An asparagine in a loop, flanked by glycine and tryptophan, marked the binding site on the target, a DUF5071 domain-containing protein from the Rhizobium/Agrobacterium group. The structures and effects described here were computed with a structural model and remain unverified by experiment.

Target: MSELVSFDGDEMRLPEDKFDLDAVAQLAAAGFPAIAPVLDDLVVWVADGNWPVATPVADLLVSTGTGAIPALRQVLQGSDAIHQYFMLLLVANRLPPDTAAALRGDLERLATKPTTDQIREGVSELAENILQKRGN

Starting 66-residue minibinder: SKAAEYLAQLQRLADLLDDLSISQRKRQARRMLSALREFIKPTGVEIDEEIKAFIDFLEYLISEQQ

Structure prediction before any mutation:
């Protein structure tokens, strides 16, 4: 559902569908911390990295620094392996080392104790890859 | 254009796949190809040389042996 939020005469809203690039541009213009209240809603648009909105939303999430960590962890602790794969690939993989340190426990769990779905979807391999890049 | 921007986004995604295993790159290349075709067909966007080259690249990844 799209909801208008005004700030100093500017409007922002959540995307209405996977093609709604205008909504993502408005959120990017508002920036962090103005978008903080909607970060949990934004992560859903990275559920398929191939959606037109996914990369711009991922860019926005990376730009928040530590602001997106709680929303990212919620996805990584959930049950949707495809969503987890793209959150790792498009967001976690691109975070600065200091920010990514907050995810080390989640990455270690995904790498060493994956579910069958997480293995099949490449989540465990990607988590291990991210850990190795940061450990080396 | 929207098509050019989308193609650029998919190319960025493909670049992130370079460090993954062959099997994972093939899986993601298949997903990308499906998404690109789903985008092209309903929008009626013309398949130019850049789109065609990217499709060929994805098909190469899908067929990659080692």
């Amino acid at each position: 559902m799209s909801e208008l939020v005004s700030f100093d005469g500017d409007e922002m809203r959540l995307p209405e569908d996977k093609f709604d690039l205008d909504a993502v541009a408005q959120l990017a213009a508002a920036g962090f911390p103005a978008i903080a209240p909607v970060l949990d809603d934004l992560v859903v648009w990275v559920a398929d990295g191939n959606w037109p909105v996914a990369t711009p939303v991922a860019d926005l999430l990376v730009s928040t620094g530590t602001g997106a960590i709680p929303a990212l962890r919620q996805v990584l602790q959930g049950s949707d392996a495809i969503h987890q794969y793209f959150m790792l690939l498009l967001v976690a993989n691109r975070l600065p080392p200091d920010t990514a340190a907050a995810l080390r426990g989640d990455l270690e769990r995904l790498a060493t104790k994956p579910t069958t779905d997480q293995i099949r979807e490449g989540v465990s391999e990607l988590a291990e890859n991210i850990l190795q890049k940061r450990g080396n | 254009s929207k098509a050019a921007e989308y193609l650029a986004q998919l190319q960025r995604l493909a670049d992130l796949l370079d460090d993954l295993s062959i099997s994972q790159r093939k899986r993601q290349a298949r997903r990308m190809l499906s998404a690109l075709r789903e985008f092209i067909k309903p929008t009626g966007v013309e398949i130019d040389e850049e789109i065609k080259a990217f499709i060929d690249f994805l098909e190469y990844l899908i067929s990659e042996q080692q």

That asparagine, Asn50, met the binder's first two helices, which also reached the target's Tyr85, Leu89, Glu121 and Glu125.

## Variant 1

Binder Leu13, which lay against target Asn50 and Leu89 from the first helix, was changed to Met. The change was predicted to be neutral for binding. Met reached target Gly49, Phe86, Leu89 and Leu90, while binder Arg12 lost its salt bridge to target Asp59. This largely nonpolar patch apparently accepted either side chain.

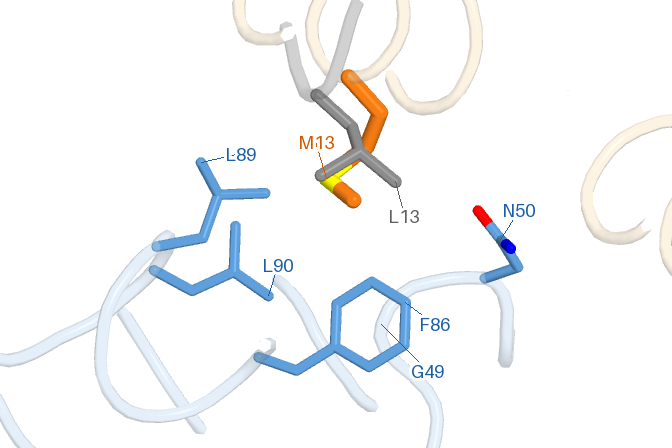
Leu13 to Met near target Phe86, Leu89 and Leu90, with the old side chain gray, the new one orange and target residues blue. These views use one predicted model apiece and draw its polar contacts as dashes; the text goes by what most predictions agree on, which may be fewer bonds.

## Variant 2

Binder Tyr6 was changed to Asn and Arg27 to Glu. Tyr6 had touched target Pro52 and hydrogen-bonded to the Asn50 backbone; Arg27 had paired with target Glu121 beside Arg120. With both changes, the modelled hold on the target stayed about the same. Asn6 kept only Pro52 and Glu27 had no stable partner, suggesting that the lost bonds were dispensable.

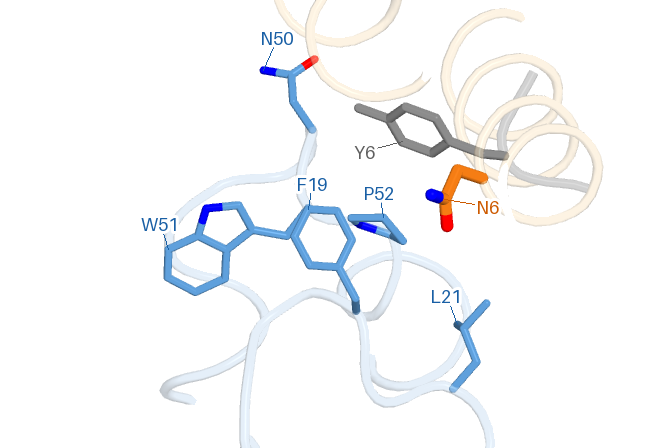
Tyr6 to Asn near target Asn50, Trp51 and Pro52.

## Variant 3

Here Leu17 to Ile and Met32 to Val were examined, at binder positions that grazed target Tyr85 and Asn50, respectively. Predicted binding was diminished. Ile17 made no lasting contact, Val32 still grazed Asn50, and binder Phe39 left target Phe19. These small differences did not clearly explain the result.

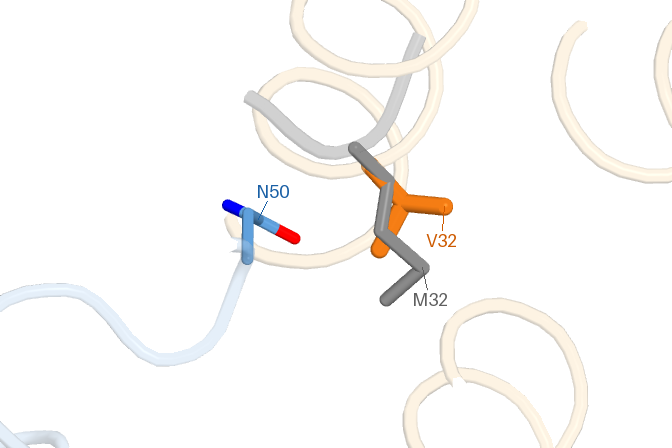
Met32 to Val near target Asn50.

## Variant 4

Binder Gln9 was changed to Asn, Ser21 to Ala, Gln24 to Ile and Phe39 to Leu. Their respective target partners had been Thr55 and Pro56, Glu125, Gly122, and Phe19. The changes greatly hurt predicted binding, and the binder could not be placed reliably. Ala lacks the hydroxyl with which Ser21, in the connecting loop, bonded to Glu125, but any of the changes could have contributed.

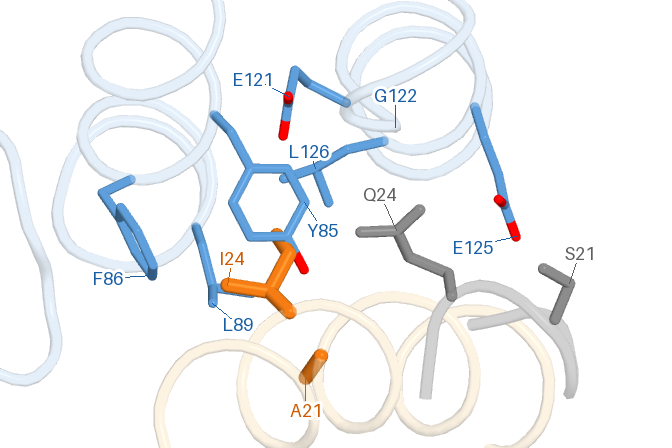
Gln24 to Ile and Ser21 to Ala, laid onto the earlier design's pose, near target Glu121, Gly122 and Glu125.

## Variant 5

Binder Gln28, which rested on target Tyr85 from the second helix, was changed to His. The modelled hold tightened, and this variant became the working design. His touched both Tyr85 and Phe86, its flat ring probably suiting these aromatic target residues. The gain came despite the loss of salt bridges from binder Arg12 and Asp19.

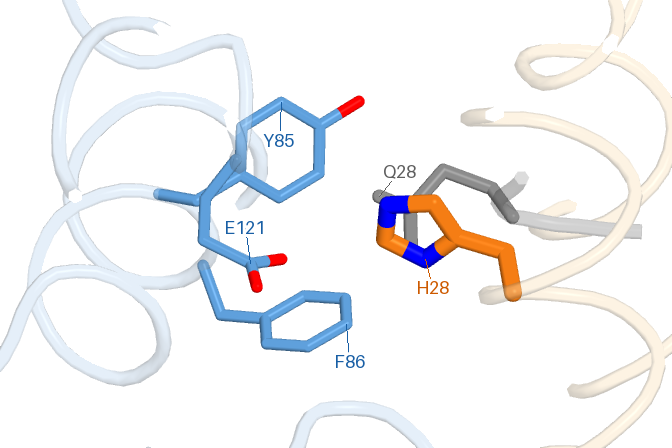
Gln28 to His near target Tyr85, Phe86 and Glu121.

## Variant 6

Here Gln9 to Tyr, Leu13 to Asn, Leu16 to Ala and His28 to Asn were examined in the binder. On the target, Gln9 had contacted Trp51 and Thr55; Leu13, Gly49, Asn50 and Phe86; Leu16, Leu89; and His28, Tyr85 and Phe86. Computed binding was diminished. The binder shifted, Tyr9 and Asn13 hydrogen-bonded to the target loop's backbone, Asn28 bonded to Tyr85, and Ala16 lost contact. The new polar bonds seemingly did not repay the lost nonpolar packing.

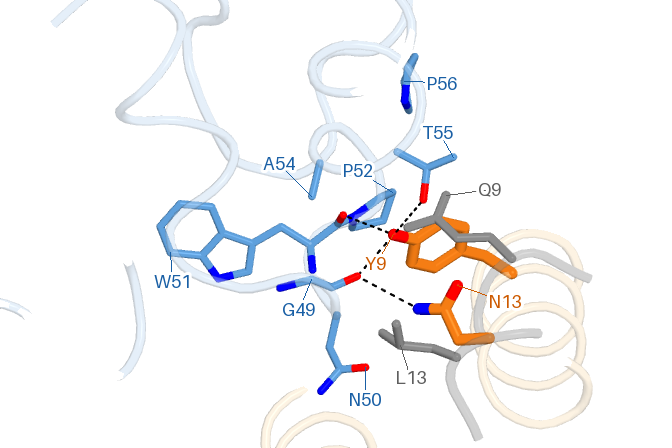
Gln9 to Tyr and Leu13 to Asn along target Gly49 to Pro52 and Thr55.

## Variant 7

Binder Leu13 was changed to Val and Ala35 to Asp. Both had touched target Asn50, and Leu13 also Gly49 and Phe86. The pair severely hurt predicted binding. The shorter Val made only glancing contacts, while Asp35 brought its negative charge close to target Asp48. Poorer packing and repulsion were both plausible causes.

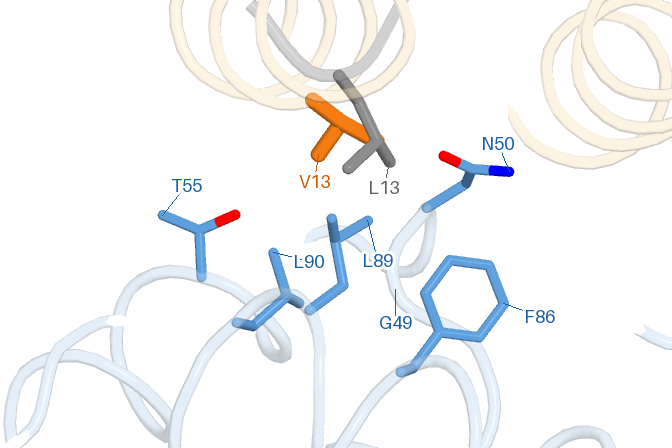
Leu13 to Val near target Gly49, Asn50 and Phe86.

## Variant 8

Binder Ala35, lying against target Asn50, was changed on its own to Leu. The predicted hold loosened sharply, and no credible binding arrangement emerged. Together with the Asp variant, this suggested that the position had little room beyond a methyl group.

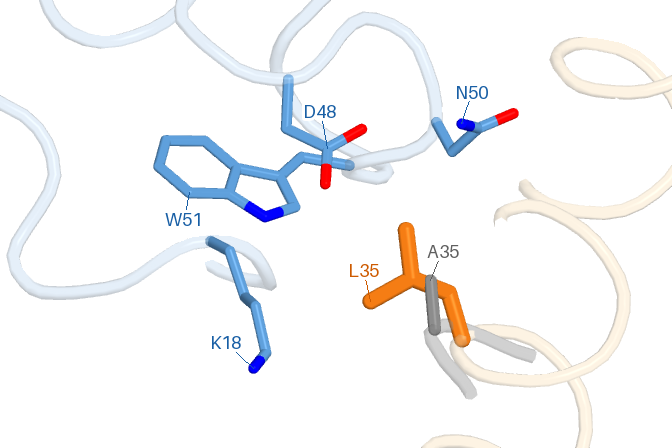
Ala35 to Leu near target Asp48, Asn50 and Trp51.

## Variant 9

Here Asp19 to Ser was examined, at a binder position that skimmed target Glu125. Predicted binding was enhanced, and Ser19 was carried forward. Ser had no persistent target contact, but binder His28 gained a hydrogen bond to the target Glu121 backbone while leaving Phe86. Removing a negative charge near Glu125 may have eased repulsion.

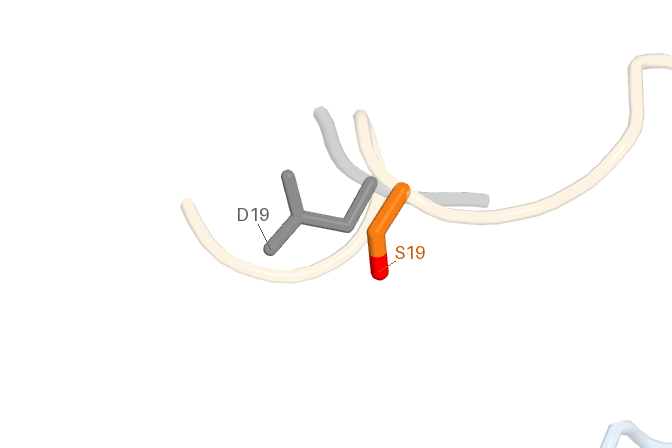
Asp19 to Ser, with no target residue close enough to be drawn.

## Variant 10

Binder Lys2 was changed to Met, Leu16 and Leu20 to Phe, and Arg27 to Gln. Lys2 had been free, Leu16 had touched target Leu89, Leu20 had brushed Tyr85 and Gly122, and Arg27 had engaged Arg120 and Glu121. The changes hurt modelled binding. Met2 reached target Leu21, Phe16 kept Leu89, and Phe20 met Tyr85 and Glu121, but Gln27 disengaged. Binder Gln24 and His28 lost hydrogen bonds to target Ile119 and Glu121, so the added bulk may have disturbed this end of the interface.

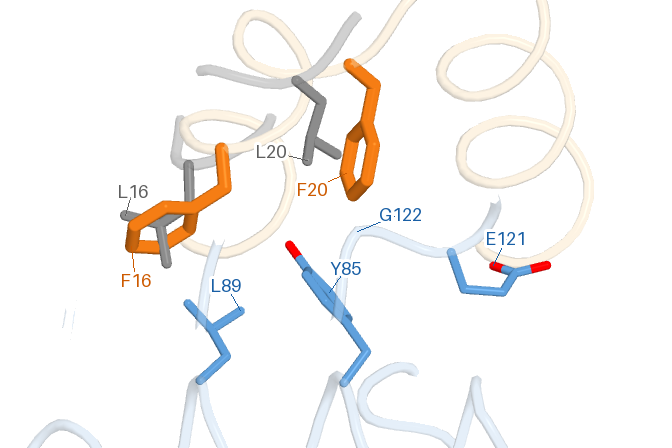
Leu20 to Phe and Leu16 to Phe near target Tyr85, Leu89 and Glu121.

## Variant 11

Binder Leu13 was changed to Ile and Gln24 to Val. Leu13 now lay loosely by target Gly49, Asn50, Leu89 and Leu90, and Gln24 bonded to the Ile119 backbone. With both changes, the predicted hold tightened, giving a new working design. Ile13 remained lightly engaged, whereas Val24 settled against target Glu121, Gly122 and Glu125, and the binder Ser21 backbone bonded to Glu125. Compact Val may have suited the surface left open by glycine, although its effect was not isolated.

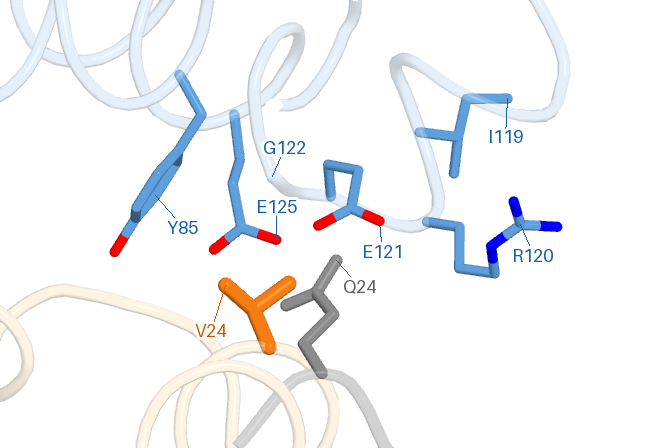
Gln24 to Val near target Glu121, Gly122 and Glu125.

## Variant 12

Here Met32 to Ile, Arg37 to Leu, Phe39 to Tyr and Pro42 to Lys were examined in the binder's second helix. Met32 had touched target Asn50 and Phe39 now touched Pro52; the others had no regular partner. Computed binding was enhanced, and all four were retained. Ile32 grazed Asn50, Leu37 stayed clear, Tyr39 kept Pro52, and Lys42 reached target Phe19. That contact, or a steadier helix without proline, could have accounted for the gain.

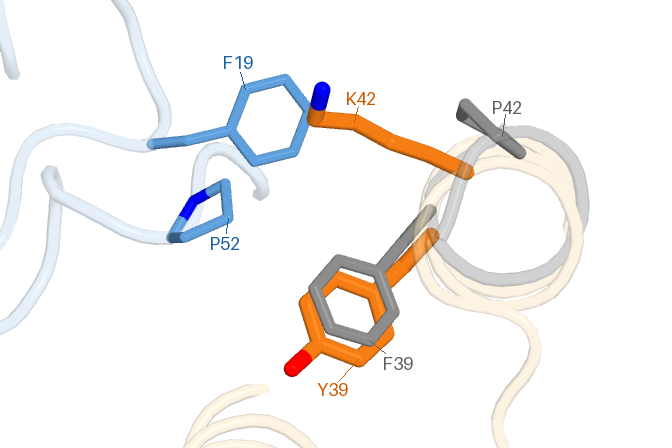
Phe39 to Tyr and Pro42 to Lys near target Pro52 and Phe19.

## Variant 13

Binder Lys42, resting on target Phe19, was changed to Trp. The change was neutral for predicted binding. Trp kept the same partner, so an aromatic ring apparently offered no more than lysine's hydrocarbon chain.

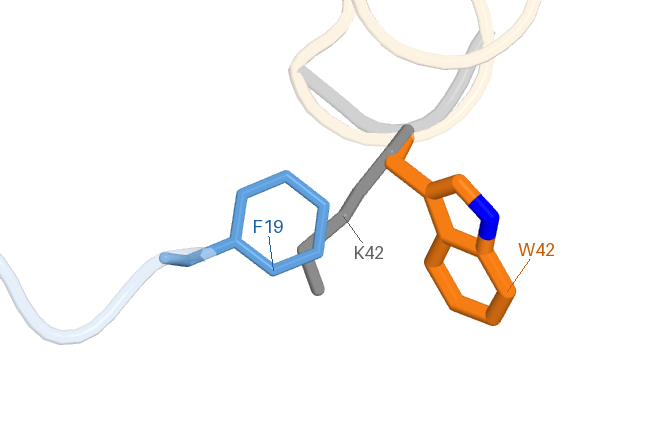
Lys42 to Trp beside target Phe19.

## Variant 14

Binder Arg12 was changed to Ala, Arg31 to Lys, Glu38 to Asp and Lys42 to Arg. Their respective target neighbours had been Arg94, Ile82 and Glu121, Lys18, and Phe19. The modelled hold was essentially maintained. Ala12 was out of contact and Lys31 lost Ile82, but the salt bridges to Glu121 and Lys18 and the Phe19 contact survived. Conserving charge probably sufficed for those bridges.

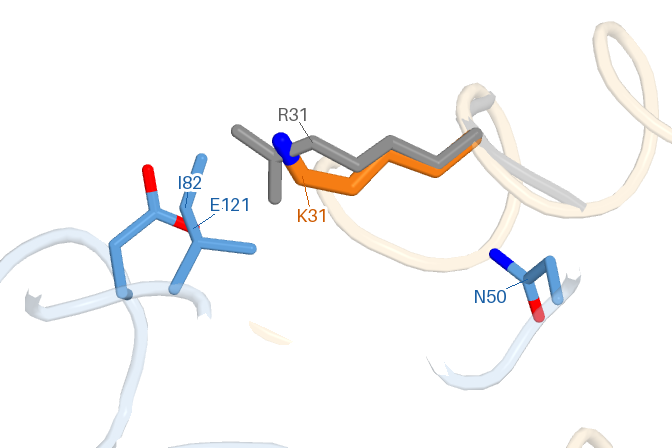
Arg31 to Lys near target Ile82 and Glu121.

## Variant 15

Here Arg12 to Lys and Ile32 to Val were examined, at binder positions near target Arg94 and Asn50, respectively. Predicted binding was essentially unaffected. Lys12 found no partner, Val32 still grazed Asn50, and binder Tyr39 left target Pro52. Neither changed position appeared to contribute much.

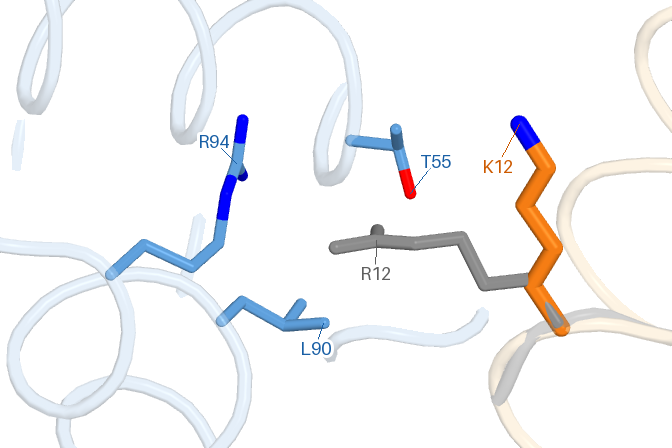
Arg12 to Lys near target Thr55, Leu90 and Arg94.

## Variant 16

Binder Arg12, close to the similarly charged target Arg94, was changed to Gly. The change was neutral for computed binding. Gly made no contact, and, as with Ala and Lys, the result suggested that the nearby like charges had cost little.

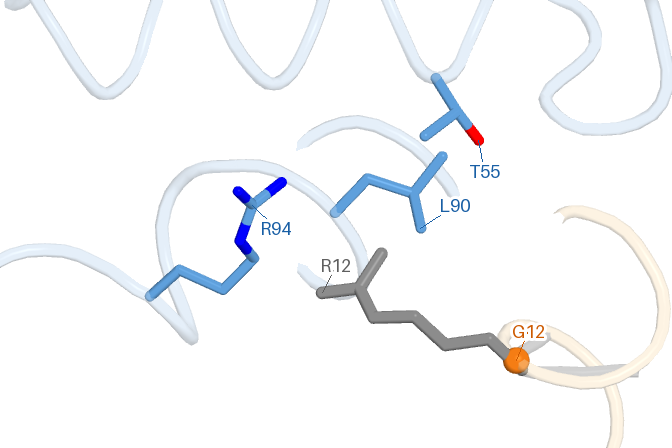
Arg12 to Gly near target Thr55, Leu90 and Arg94.

## Variant 17

Binder Leu10 was changed to Lys and His28 to Tyr. Leu10 had lain against target Asn50, and His28 had touched Tyr85 and bonded to the Glu121 backbone. With these changes, the predicted hold loosened greatly, leaving the binder's position uncertain. Burying a charge or crowding in a larger ring could each have been responsible.

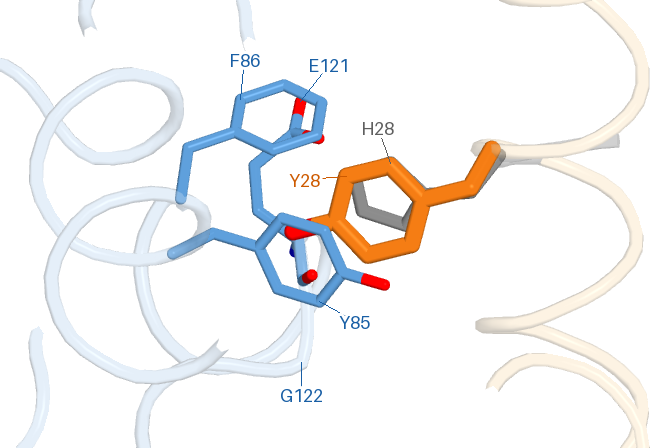
His28 to Tyr, laid onto the earlier design's pose, near target Tyr85, Phe86 and Glu121.

## Variant 18

Here Val24 to Phe and Glu38 to Phe were examined in the binder. Val24 had sat against target Glu121 and Gly122, and Glu38 had paired with Lys18. Predicted binding was greatly diminished, with no dependable model of the complex. Phe24 may have been too bulky, and Phe38 could not form a salt bridge.

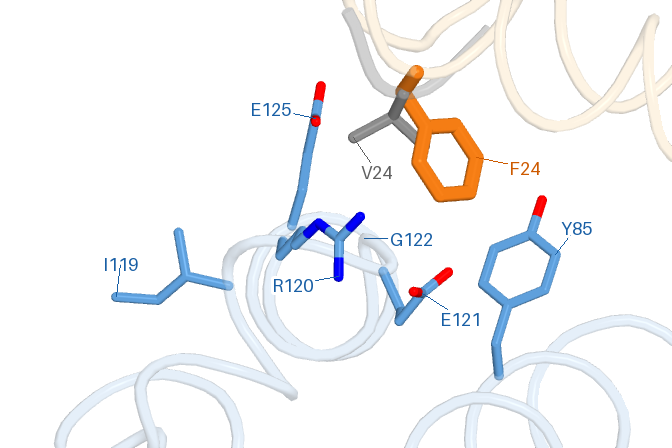
Val24 to Phe near target Tyr85, Glu121 and Gly122.

## Final design

Variant 12 was the best design overall, with a confidently modelled interface and far better predicted binding than the start. It carried Ile13, Ser19, Val24, His28, Ile32, Leu37, Tyr39 and Lys42.

Final sequence: SKAAEYLAQLQRIADLLDSLSISVRKRHARRILSALLEYIKKTGVEIDEEIKAFIDFLEYLISEQQ

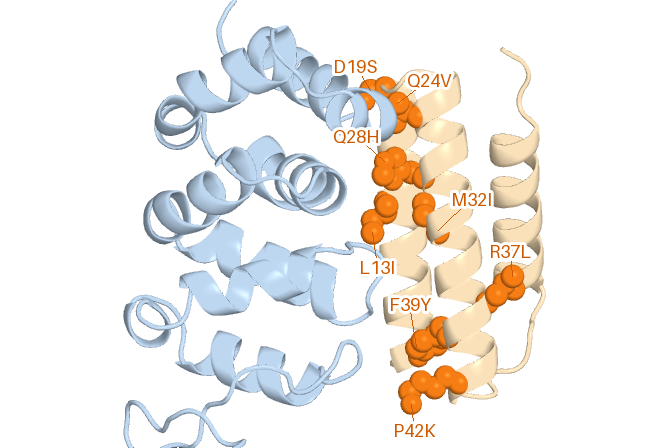
The final complex, with the target pale blue, the binder pale orange and side chains that differ from the start as orange spheres.

The predictions favored close packing around the target's Asn50 loop, with Leu at binder position 10 and a small Ala at 35, and medium-sized nonpolar residues at 13 and 16 facing target Leu89. At the other end they favored His28 against target Tyr85, compact Val24 over Gly122, Ser21 bonded to Glu125 and uncharged Ser at 19. A positive residue at binder position 31 suited target Glu121, a negative one at 38 suited Lys18, and a long or aromatic side chain at 42 suited Phe19, whereas position 12 was permissive.

The clearest change to avoid was enlarging Ala35. On the weaker evidence of combined changes, the predictions also disfavored large aromatics at binder positions 20, 24 and 28, a charge at 10, and trading nonpolar packing at 13 and 16 for small or polar side chains.